Designing an antibody against a pesticin immunity protein

One aspartate stands out on the pesticin immunity protein of Sphingosinithalassobacter: it sits in a loop, third in an unbroken run of acidic residues. Our binder, an antibody Fv, faces this loop and a neighboring helical region. All structures and outcomes here are computed predictions, unverified by experiment.

The target sequence is: MIAALLMLALPQDALLEETPLFDPAEVAQRLDVTSFPNSITPRREPEKSSFADYGFTQVTREGDAVALQPENGRWVFRIRLLGATGDTLRICVLDRALDGGTYFTVAPIEIAEDDDGIFRATGREITSQECR

The starting antibody is: VH: QVQLQQSDAELVKPGASVKISCKASGYRRISHKFHWVKQKPEQGLEWIGYIRPESGTTKYNEKFKGKATLTADKSSSTAYMQLNSLTSEDSAVYFCKMGRIVYWGQGTTLTVSS VL: DIVMTQSQKFMSTSLGNRVSVTCKASQNINLLLAWFQQKPGQSPKTLIYSANLRVSGVPDRFTGSGSGTDFTLTINNVQSEDLAEYFCQQNGDVHLTFGGGTKLEIK

The predicted pose of the binder on its target:
Amino acid sequence: MIAALLMLALPQDALLEETPLFDPAEVAQRLDVTSFPNSITPRREPEKSSFADYGFTQVTREGDAVALQPENGRWVFRIRLLGATGDTLRICVLDRALDGGTYFTVAPIEIAEDDDGIFRATGREITSQECR
Amino acid sequence: QVQLQQSDAELVKPGASVKISCKASGYRRISHKFHWVKQKPEQGLEWIGYIRPESGTTKYNEKFKGKATLTADKSSSTAYMQLNSLTSEDSAVYFCKMGRIVYWGQGTTLTVSS
Amino acid sequence: DIVMTQSQKFMSTSLGNRVSVTCKASQNINLLLAWFQQKPGQSPKTLIYSANLRVSGVPDRFTGSGSGTDFTLTINNVQSEDLAEYFCQQNGDVHLTFGGGTKLEIK
Repeated sequence: MIAALLMLALPQDALLEETPLFDPAEVAQRLDVTSFPNSITPRREPEKSSFADYGFTQVTREGDAVALQPENGRWVFRIRLLGATGDTLRICVLDRALDGGTYFTVAPIEIAEDDDGIFRATGREITSQECR
Repeated sequence: QVQLQQSDAELVKPGASVKISCKASGYRRISHKFHWVKQKPEQGLEWIGYIRPESGTTKYNEKFKGKATLTADKSSSTAYMQLNSLTSEDSAVYFCKMGRIVYWGQGTTLTVSS
Repeated sequence: DIVMTQSQKFMSTSLGNRVSVTCKASQNINLLLAWFQQKPGQSPKTLIYSANLRVSGVPDRFTGSGSGTDFTLTINNVQSEDLAEYFCQQNGDVHLTFGGGTKLEIK
């Protein structure tokens, strides 16, 4: 069986869907949210790193993104995979107030997984037309 | 596209050791865990453990500590599983899988027979 | 360990029907659930990951649903080639665990 055989034709490298190496929900749940600028970073606390640690325990699917919200529903992060290159993964992070606040950012971030399975921003600036 | 090619079926005697390989191809630039899974007929699937070839970091299901030893050669993108002190209970199909969920090798059948 | 339970070991259906295979996790795994198909003598083939994301090339008659602890694989318009065993797998923990499998027979 060769969906992979169709990919071997590779005339459409940028358009071919590959069997994914990453589960977007796993990436989102194992992301160190203090490793890149966002609405949580100014209020970081010792020993807290994941979305769940900061109360974003409601995890749902929204299209091709994973949405993370607190129980009160007043905020949302959306994480979408953009692609992988070498040892790094690019994600699109939407970070938005939902209760009448005006905070809203969307930015592409490069991340890498450590030996313990935690994803952290590499610090390298990237751009993406698919993440605006 | 990633493909996982495992070594051929093995027929071995009780008490022996065997080393099964799993080579990734199409693996261009991603350091990932190689998981090993045991399947016996009618008994389902059991996770044995994983190895990260880049660091050599391993994790084992406690049930398989002492039975299985995981190694890797990151330069050839090959993971290895050695099974020691073989008994008939070790007769099974062994799969490698790369990543967390998606890529499975074709399986390596191990038959331990006196 | 997170225990994955598929309560039905066998299911029988006819071509064209809809069938649902269920899987329960012993604790909340959010969306971290995969489904795979295994035909006799073959290696597993992953159909669904992240609870409801279909792997490229998998027919759209296969759908995944659920979150948390209760998950369902639905096969619409069952075809003869769907004769297989179906397993769920969780990846919410480092120690991967699998459901016991559901064998689907096509009459």

Numbering is sequential along each chain, and residues without a heavy-chain or light-chain label belong to the target. Our aspartate is D115. Each design is built from and compared with the incumbent, the best design so far.

What does heavy-chain R52H do, in CDR-H2? Predicted affinity is about unchanged, so the starting design stays. The arginine forms a salt bridge with E113 and rests against D115, whereas the shorter histidine only grazes D115. That salt bridge appears dispensable here.

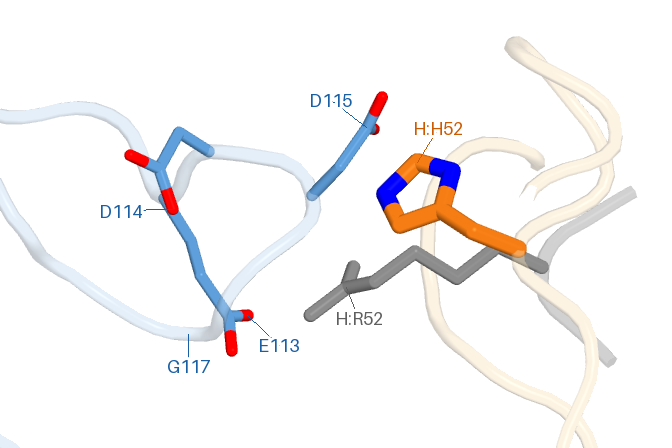
Heavy-chain R52H near target E113 and D115, with the old side chain gray, the new one orange and target residues blue. Only one of the repeated predictions is pictured each time, with dashes for its possible hydrogen bonds; the description keeps to bonds found in a majority of the models.

How about light-chain N91S, in CDR-L3? This is a better predicted binder and becomes the incumbent. The asparagine's hydrogen bond to E26 gives way to one from the serine's backbone to R30. The pose shifts, and heavy-chain I30 leaves L21 and F22. A smaller side chain may let the antibody settle more comfortably against the helix.

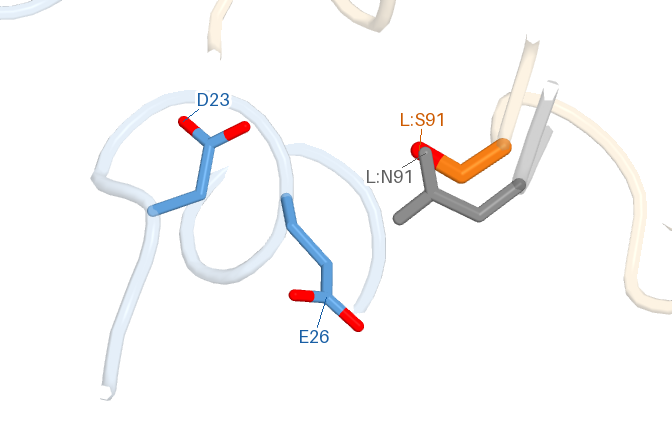
Light-chain N91S with target D23 and E26.

What follows from heavy-chain Y27D, in CDR-H1? It is expected to hurt, and is dropped. The tyrosine only brushes L16, while the aspartate finds no stable partner and the pose moves. So small a loss explains little; perhaps the ring supports its own loop.

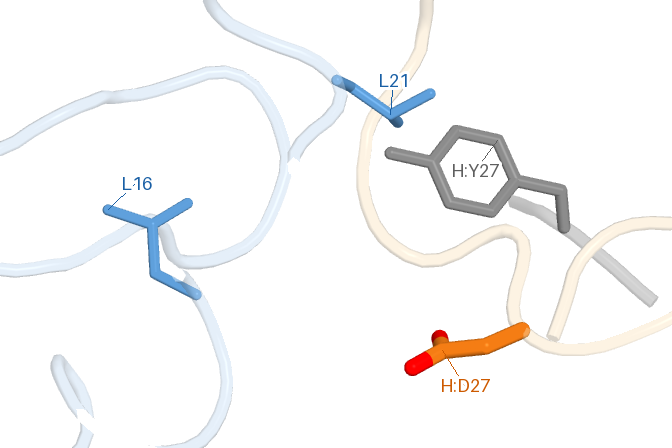
Heavy-chain Y27D with target L16 and L21.

Suppose we make light-chain N30F/L32Y, both in CDR-L1? Predicted affinity decreases sharply, and the incumbent stands. The asparagine hydrogen-bonds to Q29 and touches V59, and the leucine lies against A25, E26 and Q29. With the aromatic pair, no reliable pose emerges. Crowding is plausible, though we cannot blame either ring alone.

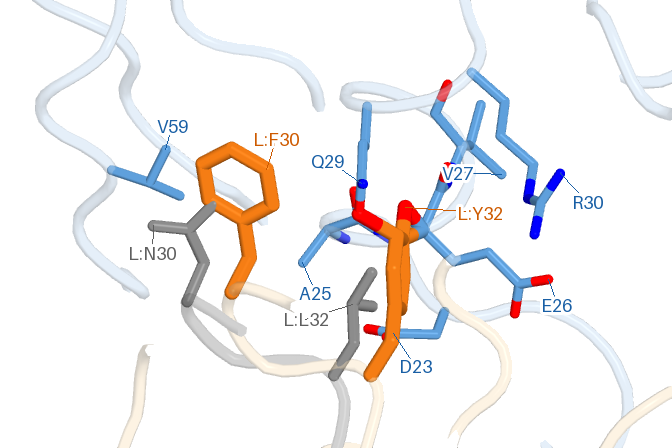
Light-chain N30F/L32Y with target A25, E26, Q29 and V59.

Where does heavy-chain G26S with light-chain S91L take us? To a poorer predicted binder, which we set aside. The heavy-chain change gives up a faint touch on L16. The light-chain leucine loses the backbone hydrogen bond to R30 and merely skims D23, E26 and R30 in a shifted pose. A greasy side chain probably suits these charged neighbors badly, but the substitutions are not tested separately.

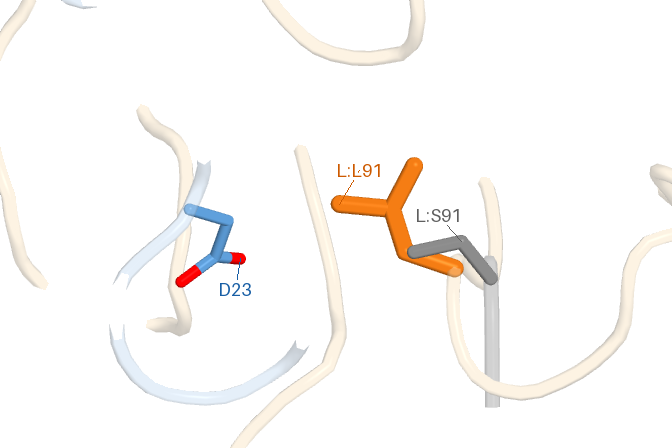
Light-chain S91L beside target D23.

What happens with light-chain Y49Q/S50D, where the framework meets CDR-L2? The pair is expected to hurt greatly and is discarded. The tyrosine's packing on D23 disappears, and the serine's hydrogen bonds to D23 and R61 are exchanged for a salt bridge to R61. As the pose shifts, heavy-chain S55 and T57 release D115. The new charge pairing seems poor compensation for losses on both chains.

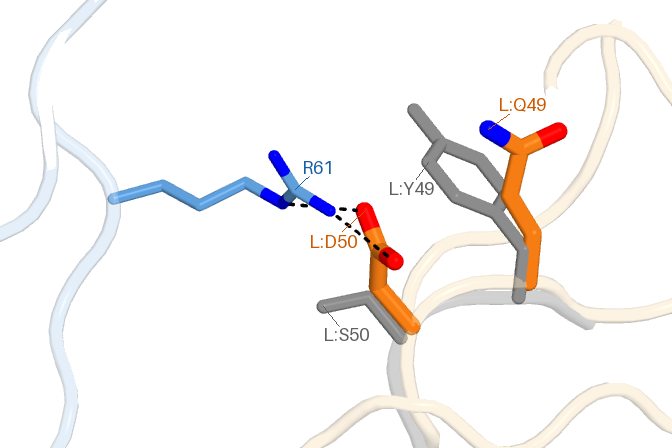
Light-chain Y49Q/S50D near target R61, with the old binder laid onto the new pose.

And heavy-chain R29Y/K33F, in CDR-H1? Predicted affinity increases, giving us a new incumbent. The arginine hydrogen-bonds to the backbone of G86, whereas the tyrosine packs against F22, G86, D87 and T88. The lysine has no lasting contact, but the phenylalanine lies on E113 and D115. In the shifted pose, heavy-chain I30 also bonds backbone to backbone with G86. Broad rings may cover this surface better than flexible cations, although the credit belongs to the pair.

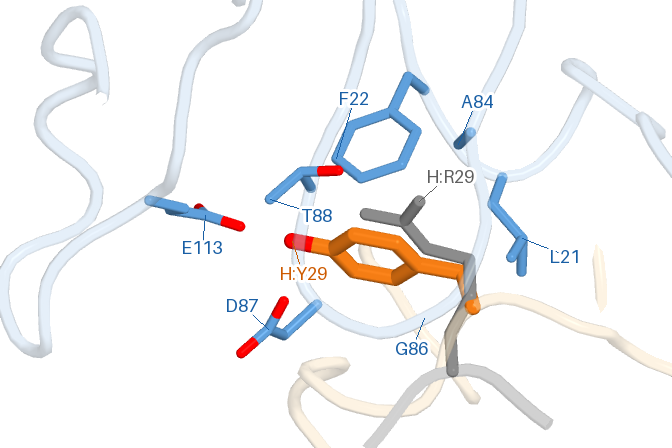
Heavy-chain R29Y with target F22, G86, D87 and T88, the old binder laid onto the new pose.

What if we now make heavy-chain Y29S/R100Y? The result is a poorer predicted binder and is not kept. Serine scarcely reaches the surface the ring covers, and heavy-chain I30 loses G86. In CDR-H3, the new tyrosine still touches E26 and hydrogen-bonds to E113, but cannot reproduce the arginine's salt bridges to them. Lost packing, lost charge or both could be responsible.

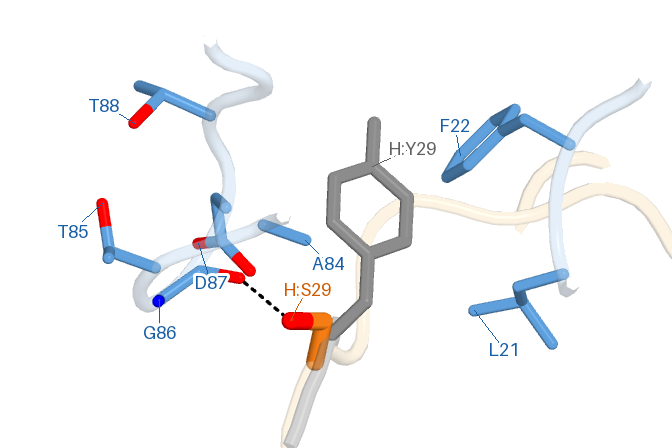
Heavy-chain Y29S with target F22, G86, D87 and T88.

How does heavy-chain Y50F with light-chain S50N fare? Predicted affinity decreases by a wide margin, so the incumbent remains. Without its hydroxyl, the heavy-chain ring cannot hydrogen-bond to the backbone of D115. The light-chain asparagine loses the serine's bonds to D23 and R61, and hardly touches A25. Even conservative substitutions can remove well-placed polar groups, though we cannot divide the cost between these.

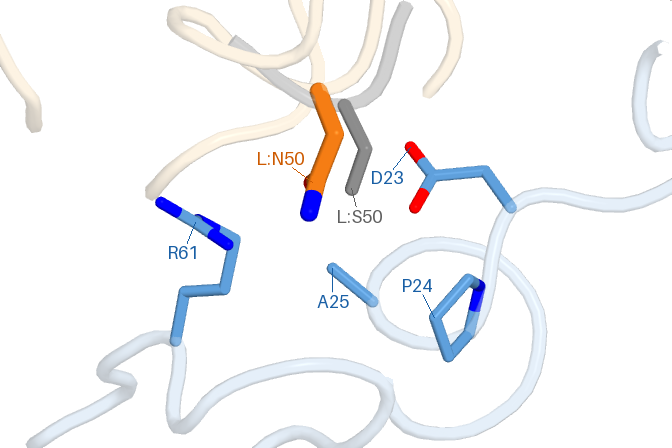
Light-chain S50N with target D23, A25 and R61.

What do we get from light-chain N30G/G92L? This pair is expected to help, and it takes over as incumbent. Glycine gives up most of the asparagine's contact with Q29 and V59, while leucine, replacing a glycine that barely meets R30, packs on Q29. Light-chain N28 now hydrogen-bonds to the backbone of T57, and the backbone of light-chain I29 to Q29. Moving bulk from CDR-L1 to CDR-L3 may let the former approach more closely, outweighing the lost salt bridge between heavy-chain R100 and E26.

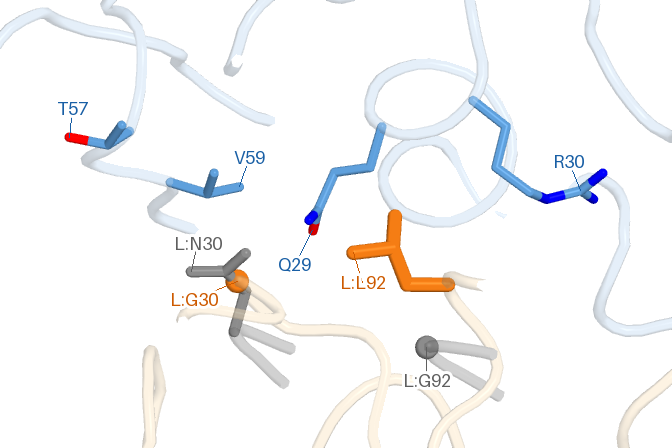
Light-chain N30G/G92L with target Q29, R30, T57 and V59.

What is the effect of heavy-chain R28T? Predicted affinity hardly moves, and we keep the arginine. It packs on L10 and L15 and hydrogen-bonds through its backbone to E18, while threonine makes no persistent contact. CDR-H3 also loses its packing on P20. The contacts do not explain why this costs so little.

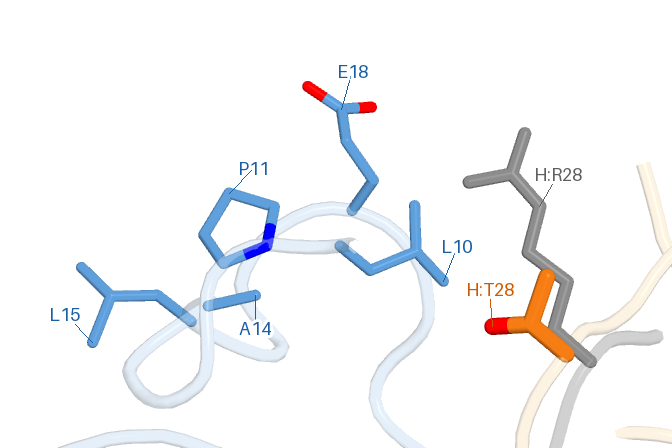
Heavy-chain R28T with target L10, L15 and E18.

What about light-chain N52D/L96Y? It is an equivalent predicted binder, leaving the incumbent in place. The aspartate turns a glancing contact with R61 into a salt bridge, and the tyrosine just reaches R30, where the leucine has no steady partner. Heavy-chain R100 regains its E26 salt bridge, but CDR-H3 comes off P20, so gains and losses may cancel.

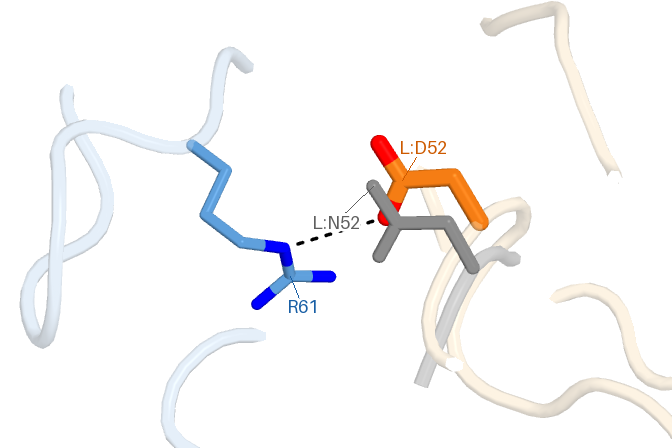
Light-chain N52D beside target R61.

How does the acidic loop receive heavy-chain F33Y/S55R? The pair is expected neither to help nor to hurt, and is not adopted. The tyrosine adds a hydrogen bond to E113 but loses the phenylalanine's packing on D115. The arginine replaces the serine's hydrogen bond to D115 with a salt bridge and bonds to the backbone of E113, which heavy-chain R52 releases as the pose shifts. This looks more like an exchange of partners than a gain.

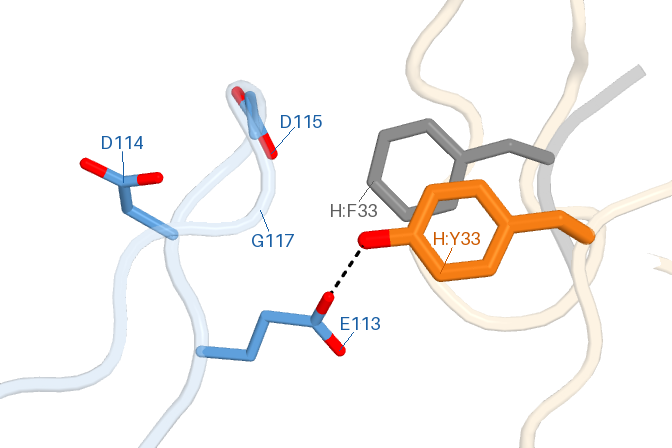
Heavy-chain F33Y with target E113 and D115.

What does light-chain N52D do alone? Predicted affinity again stays level, and the incumbent holds. The salt bridge to R61 forms, but heavy-chain I101 leaves P20, and light-chain S91 loses the hydrogen bond it makes to E26 in the incumbent. An exposed charge pair may barely repay the cost of shedding water.

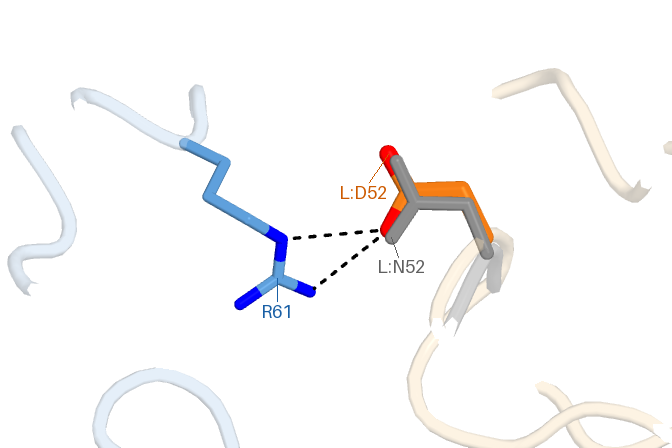
Light-chain N52D, made alone, with target R61.

What comes of heavy-chain Y27F/V102A? The pair is expected to hurt, so we leave it behind. The ring is marginal either way, brushing E18 before and L21 after. Alanine loses the valine's packing on P20, and light-chain S91 lets go of E26. Since other designs lose P20 contact without penalty, that alone is an unconvincing explanation; the missing hydroxyl may matter too.

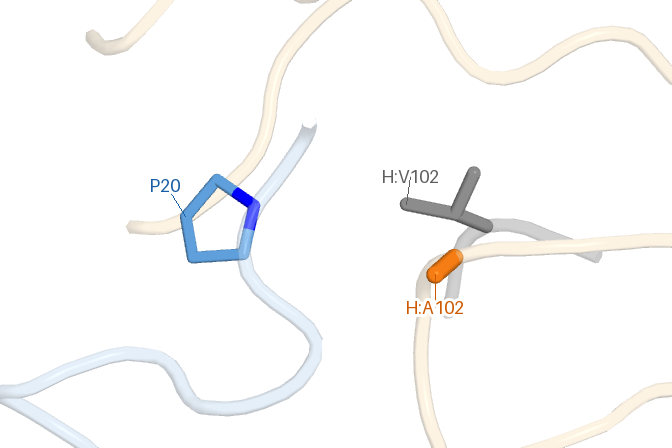
Heavy-chain V102A beside target P20.

How does light-chain G30S turn out? It is a far poorer predicted binder, and the glycine stays. Serine hydrogen-bonds to Q29 and packs on V59, both of which glycine barely reaches. Yet light-chain N28 loses the backbone of T57, and CDR-H3 loses P20. The T57 bond is also absent with asparagine here, suggesting that this loop arrangement needs glycine's small size or backbone freedom.

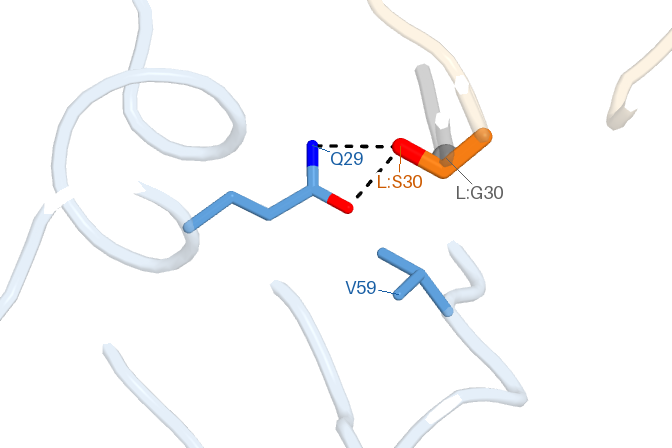
Light-chain G30S with target Q29 and V59.

The best design overall therefore carries heavy-chain R29Y/K33F and light-chain N30G/N91S/G92L. It is a far better predicted binder than the start, with a confidently modelled interface.

Its sequence is: VH: QVQLQQSDAELVKPGASVKISCKASGYRYISHFFHWVKQKPEQGLEWIGYIRPESGTTKYNEKFKGKATLTADKSSSTAYMQLNSLTSEDSAVYFCKMGRIVYWGQGTTLTVSS VL: DIVMTQSQKFMSTSLGNRVSVTCKASQNIGLLLAWFQQKPGQSPKTLIYSANLRVSGVPDRFTGSGSGTDFTLTINNVQSEDLAEYFCQQSLDVHLTFGGGTKLEIK

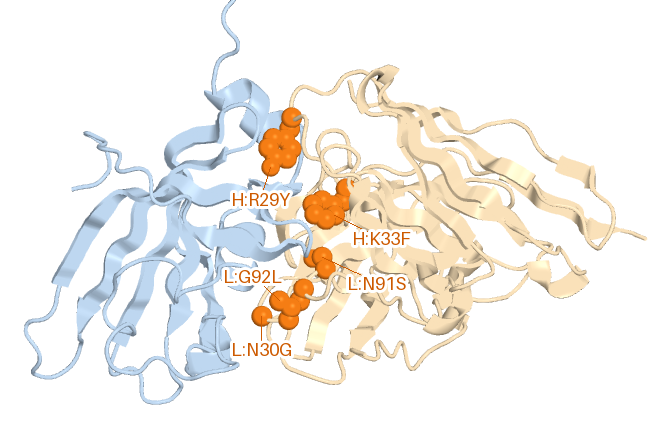
The final complex, with the target pale blue, the binder pale orange and the side chains that differ from the start as orange spheres.

So what does this target want? On the heavy-chain side, the predictions favor aromatic rings at position 29, against F22, G86 and D87, and at position 33, against E113 and D115. They favor keeping hydrogen-bond donors around D115, supplied by heavy-chain Y50, R52, S55 and T57, although substitutions at heavy-chain 52 and 55 are tolerated. Heavy-chain Y27, R100 and V102 are also safest left in place.

On the light-chain side, they favor Y49 and the small, polar S50 against D23, serine at 91 beside E26, and leucines at 32 and 92 against Q29, with glycine at 30. They argue against paired aromatics in CDR-L1, acid at heavy-chain 27, and disturbing light-chain 49 and 50. Added salt bridges to R61 or D115 bring no predicted gain, so shape and well-placed hydrogen bonds appear to count for more than extra charge.